Side-chain swaps in a minibinder against a plastocyanin/azurin-family protein

The surface covered by the binder was a patch of loops and short helices on a copper-binding protein of the plastocyanin/azurin family from Verrucomicrobiota. All structures and binding effects described here were predicted by computation, and none was measured experimentally.

Target sequence: MIQMKLKTTLVALAASLSAVLANAAEVTVTADDTMRFDTATIEATAGEPLTIVFKNQGSLPKAAMGHNLVVLKPGSDLATFGNAAVTAAANEYIPTQPDLAAQVLGHSKLLGPKESDTFILTFDAPGEYPFLCSFPGHWALMKGAIVVK

Starting 76-residue minibinder: EEARIRPEGDFYKVEIRLNYNGKDRFMILAFPRDDIENSLKDARFMLEALAKELPELRDFFERIYEEVKRFVEENR

Here is the predicted structure of the unmutated complex.
Amino acid sequence: MIQMKLKTTLVALAASLSAVLANAAEVTVTADDTMRFDTATIEATAGEPLTIVFKNQGSLPKAAMGHNLVVLKPGSDLATFGNAAVTAAANEYIPTQPDLAAQVLGHSKLLGPKESDTFILTFDAPGEYPFLCSFPGHWALMKGAIVVK
Amino acid sequence: EEARIRPEGDFYKVEIRLNYNGKDRFMILAFPRDDIENSLKDARFMLEALAKELPELRDFFERIYEEVKRFVEENR
């Protein structure tokens, strides 16, 4: 009796895990020494997790050409956020003041050369979610949107 | 070492060729034209960080900053 129930539970759990892995969305975004992301648009679906793999393919030192990927709420102003982020060096250029911190939905670490970081987001609603690199000055070229359906 | 500075659309762009760790590198810095004060702050930060990390090229990066400052001031 107990052994049959345990075997049935294990099979159902294994099938559920396989189904979840088959549907996981993933995107790779790269940055380099030309102060660019390799894309300005990422697509996602509301309610479904998105795995973002971020890679710095550059070779210049982190203190001079560091990169992160920072995702903001819809309606956030990239220039205002990026200019304010310059004072947050001690927090990898992620602002800690409440009104700015509340705009951040997720972010990578600040990457040096050849480094990589992975993070996962699930979006509550359709919309356009801005993203940028918050290293000082980088938002000028390093910006885009996650288009959530 | 070579740098080319120009306005392009809404930006000042600086294209830089240099040697780092025995390899030739190409890099681009860009600054918004419509926010003069922040453009100078960003240029100073990025070029000072490069000069600090590559001290043998300090005079080169200082020259680039002076060129950026001149370009920004001409578009006031």

Each candidate was made from the best design so far, the incumbent, and compared with it.

The first candidate carried M27A in strand 3 of the starting binder, which had no reliable placement on the target. It scored below the start. The shortened variant could not be placed either, so no contact explained the result.

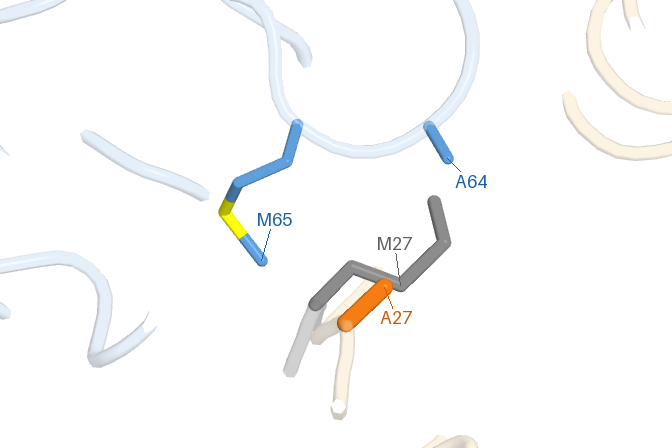
M27A near target Ala64 and Met65, with the old binder laid onto the new pose and, as in all close-ups, the old side chain gray, the new orange and target residues blue. Throughout, dashed lines are the polar contacts of just the one model drawn; the description keeps to bonds found in a majority of the models.

The second combined F11Y in strand 2, M27K and L29V in strand 3, and D42N in helix 1, all at positions without assignable contacts. The set was predicted to be deleterious. Its position on the target remained uncertain, and the start was retained.

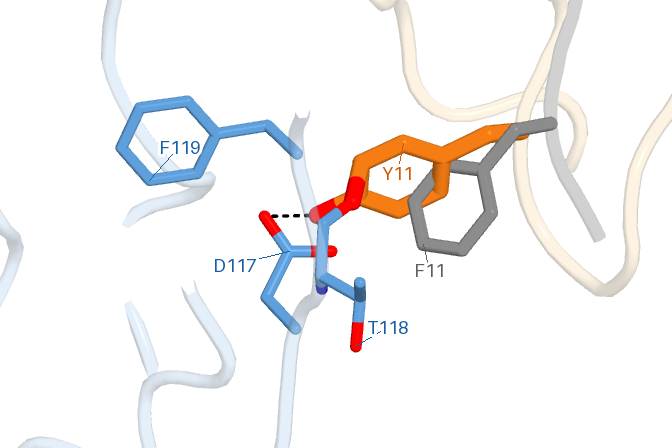
F11Y near target Asp117, Thr118 and Phe119, with the old binder laid onto the new pose.

Next, the still unplaced binder received L18F in strand 2, L29I in strand 3, M46H in helix 1 and I64V in helix 2. The modelled interface improved greatly, and this candidate became the incumbent. Binder His46 hydrogen-bonded to target His138, Phe18 rested against target Leu60, and Ile29 grazed target Met35 and Met65, while Val64 made no consistent contact. A directional hydrogen bond together with nonpolar packing may have settled the orientation, although no swap was tested alone.

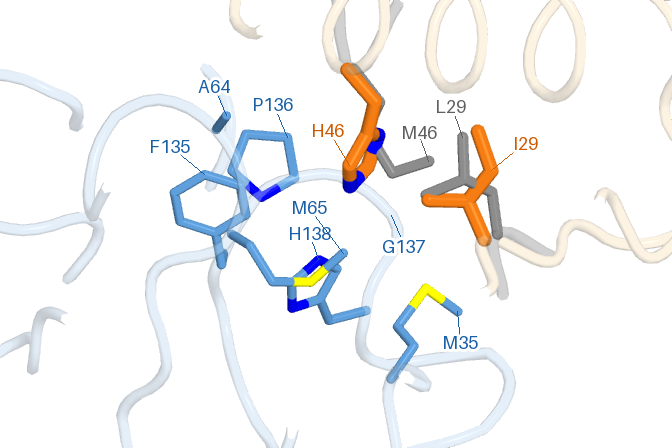
M46H and L29I with target Met35, Met65, Pro136 and His138.

F45L altered a helix 1 residue whose ring lay against target Phe135 and Pro136. This candidate scored far below the incumbent and lost its defined placement. Aromatic faces pack well against both phenylalanine and proline, and the smaller leucine probably could not reproduce that fit.

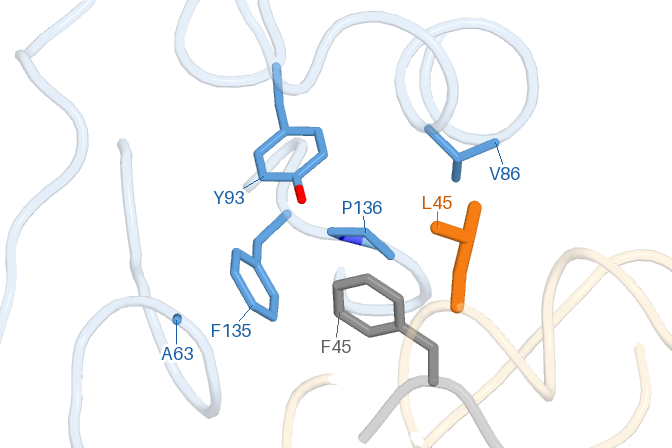
F45L with target Val86, Tyr93, Phe135 and Pro136.

K13Y, F26M, D42S and F45S were then made together. Binder Lys13, in strand 2, had touched target Leu141 near the like-charged Arg36, and Phe26, in strand 3, had met target Thr34. Binder Asp42 and Phe45 had covered target Gly137 and the Phe135–Pro136 pair, respectively. The modelled interface deteriorated sharply, leaving no dependable pose. Removal of the Phe45 ring was a plausible contributor.

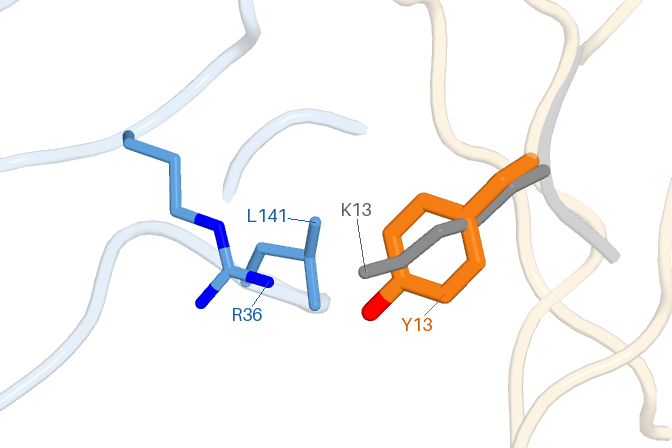
K13Y beside target Arg36 and Leu141, with the variant laid onto the earlier pose.

Another candidate joined F11Y, where the binder touched target Ala140 and Leu141, to K13A, D42Q and F45Y at the sites just described. It was predicted to be strongly deleterious and could not be placed reliably. Keeping an aromatic ring at position 45 was therefore insufficient in this combination, though the effect of its added hydroxyl could not be isolated.

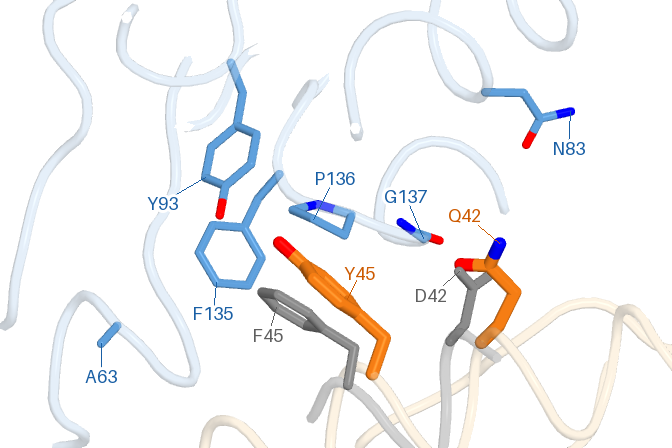
F45Y and D42Q near target Phe135, Pro136 and Gly137, with the variant laid onto the earlier pose.

K13N and F45M were tried with E53L and L54A. Binder Glu53, in helix 1, had lain against target Pro61 and Ala63, and the adjacent loop residue Leu54 had brushed that proline. The candidate scored far below the incumbent. No clear binding mode survived, perhaps because two contact points along helix 1 changed at once.

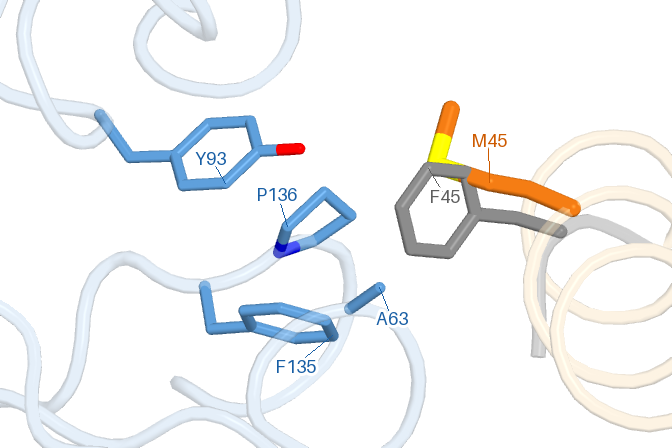
F45M with target Ala63, Tyr93, Phe135 and Pro136.

The eighth candidate comprised F11M, K13R, I28V and E53N. Binder Ile28, in strand 3, had shared a backbone hydrogen bond with target Asp33 and contacted target Thr34. The modelled interface deteriorated greatly. Val28 preserved both interactions, but Met11 kept target Ala140 without Leu141, Arg13 still faced target Arg36, and Asn53 only skimmed target Ala63 and Ala64. Thinner packing with unrelieved charge repulsion was a likely explanation.

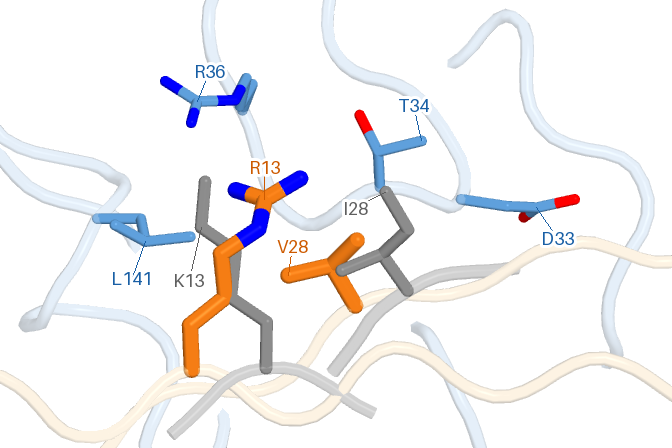
I28V and K13R with target Asp33, Thr34, Arg36 and Leu141.

M27A returned alongside R76P. Binder Met27 now lay against target Asp33 and Leu60, whereas the terminal Arg76 had no stable partner on the target. The pair was predicted to be deleterious. Ala27 scarcely reached those two residues, and Pro76 made no lasting contact. Elsewhere, binder Leu54 gained packing with target Pro61 and Phe11 lost target Leu141. Methionine's length probably filled space that a methyl group could not.

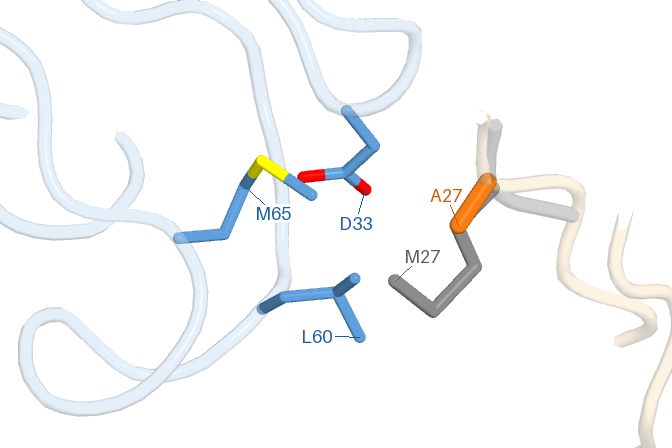
M27A with target Asp33, Leu60 and Met65.

D42L replaced the helix 1 aspartate that sat against target Gly137. The modelled interface improved, and the swap was carried forward. Leu42 covered target Pro136 as well as Gly137. A hydrocarbon side chain presumably suited this uncharged loop better than a carboxylate, which is costly to withdraw from water.

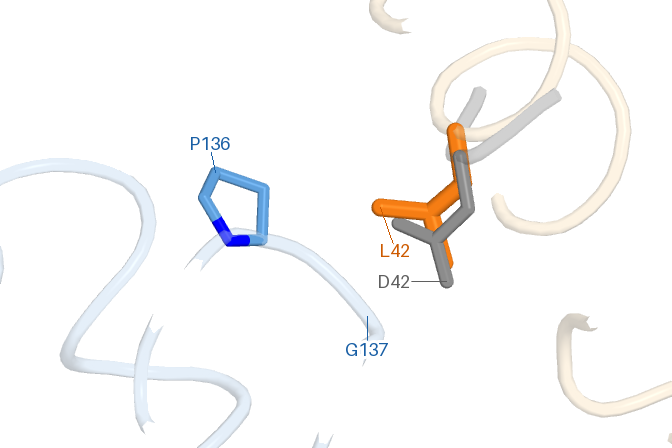
D42L with target Pro136 and Gly137.

Two charge-preserving swaps followed: R25K in strand 3, where arginine had lightly touched target Ser59, and E53D, where glutamate had spanned target Pro61 and Ala63. Together they scored far below the incumbent. Lys25 hydrogen-bonded to target Ser59 and binder Ile29 gained packing with target Met35, but Asp53 reached only the proline. The shorter acid may have cost more than those additions supplied.

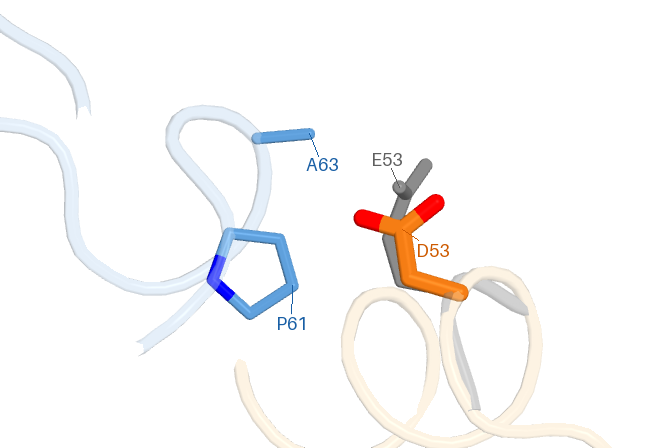
E53D with target Pro61 and Ala63.

K13Q removed the binder's positive charge near target Arg36, while L50F enlarged a helix 1 residue resting on target Ala64. The combination was predicted to be strongly deleterious. Gln13 nevertheless hydrogen-bonded to the arginine, and Phe50 reached target Leu60, Ala64 and Met65. These contacts did not explain the decline, although crowding by the ring was possible.

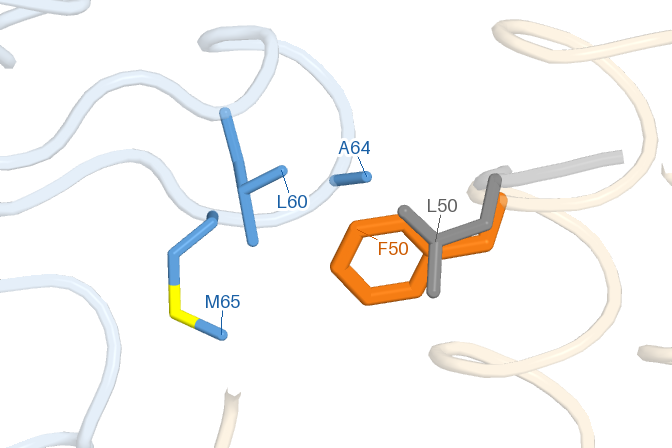
L50F with target Leu60, Ala64 and Met65.

The next candidate carried F18L, F45I, A49L and E53F. Binder Phe18 had grazed target Leu60, and Ala49, in helix 1 between Phe45 and Glu53, had met target Ala64. It scored below the incumbent. Leu18 had no steady partner, Ile45 touched target Val86 and Pro136, Leu49 took over target Phe135, and Phe53 kept only target Ala63. Binder His46 exchanged its bond to target His138 for one to the Ala64 backbone, Leu42 lost target Pro136, and Tyr20 gained target Leu60 and Pro61. The pattern suggested a shift into a less favorable seating.

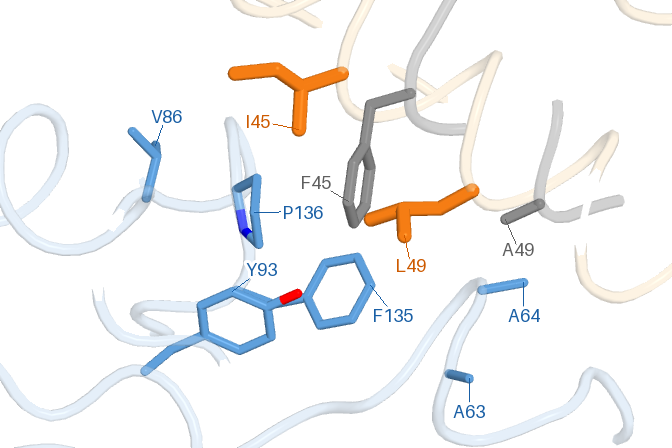
F45I and A49L with target Ala64, Val86, Phe135 and Pro136.

K13R, facing target Arg36, was then paired with E53L, over target Pro61 and Ala63. The modelled interface deteriorated markedly. Arg13 preserved the like-charge pairing and Leu53 lost target Ala63, although binder Ile29 gained target Met35. As with the other replacements of Glu53, loss of its two-residue contact may have mattered.

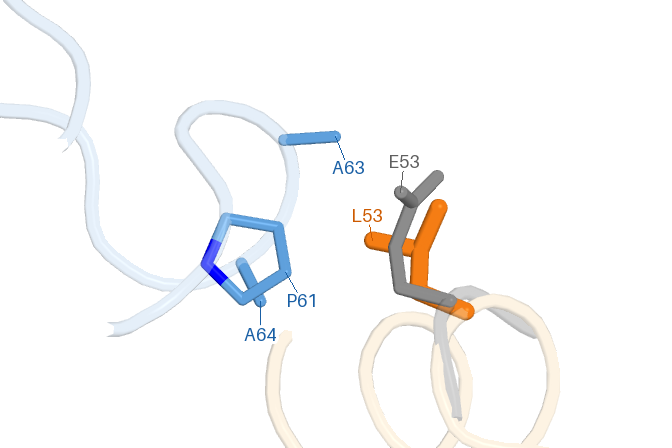
E53L with target Pro61, Ala63 and Ala64.

F11L and L42M changed residues that touched target Leu141 and the target Pro136–Gly137 pair, respectively. They were predicted to be beneficial, and both entered the incumbent. Leu11 held the existing contact, while Met42 kept both partners and added target Val86. Binder Ile29 also settled against target Met35, and Asn38 hydrogen-bonded to target Asn83. Methionine's flexible reach may have helped, but the two swaps were not separated.

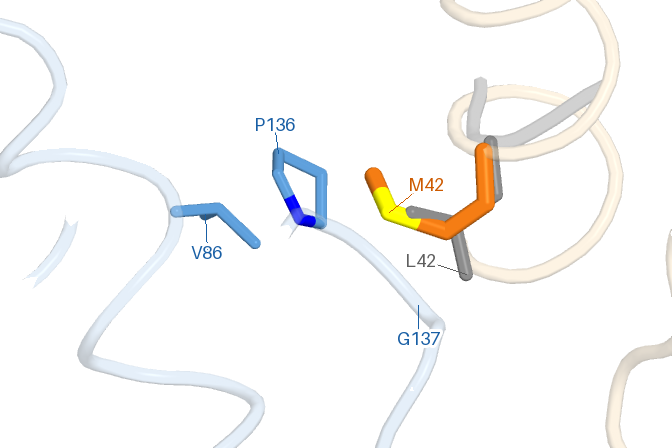
L42M with target Val86, Pro136 and Gly137.

L11M and A49E altered the binder residues lying against target Leu141 and Ala64, respectively. This candidate scored far below the incumbent. Met11 added target Ala140 and Glu49 added target Ala63, yet binder Lys13 lost target Leu141 and Pro32 lost target Trp139. A carboxylate pressed against two alanines may have been unfavorable, though Met11 could also have disturbed nearby packing.

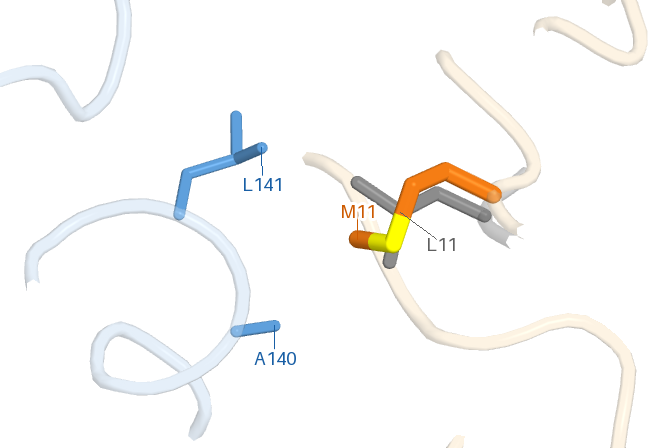
L11M with target Ala140 and Leu141.

The best design overall was the fifteenth candidate, which differed from the start by F11L, L18F, L29I, D42M, M46H and I64V. It scored far above the start and had a confidently modelled interface.

Final sequence: EEARIRPEGDLYKVEIRFNYNGKDRFMIIAFPRDDIENSLKMARFHLEALAKELPELRDFFERVYEEVKRFVEENR

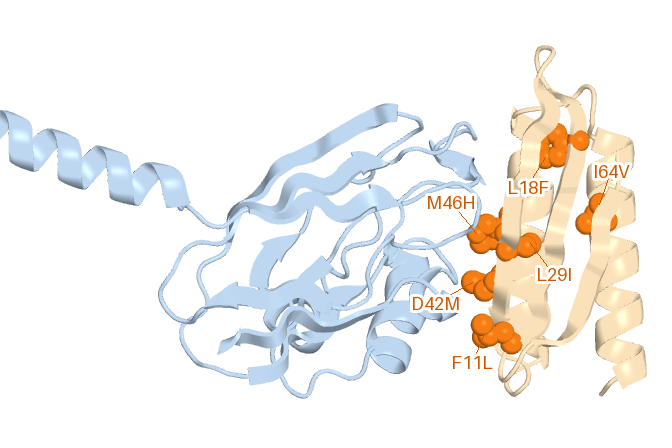
The final complex, with the target pale blue, the binder pale orange and side chains differing from the start as orange spheres.

The predictions favored a binder whose helix 1 covered the target's Phe135–His138 segment with a long nonpolar side chain at position 42, phenylalanine at 45 and a hydrogen-bonding histidine at 46. Single swaps supported leucine over aspartate at 42 and phenylalanine over leucine at 45, whereas most other preferences rested on combined changes. Farther along, the favored helix placed Ala49 and Leu50 against target Ala64, and Glu53 across target Pro61 and Ala63.

On the binder's sheet, the predictions favored Leu11 against target Leu141, Phe18 and Met27 against target Leu60, and Ile29 against target Met35, with the backbone of residue 28 bonded to target Asp33. They disfavored candidates that replaced Phe45 or Glu53, trimmed Met27, or enlarged residues 49 or 50. Binder Lys13 remained near target Arg36, but no candidate that replaced it came out ahead, and extra contacts alone did not ensure better predicted binding.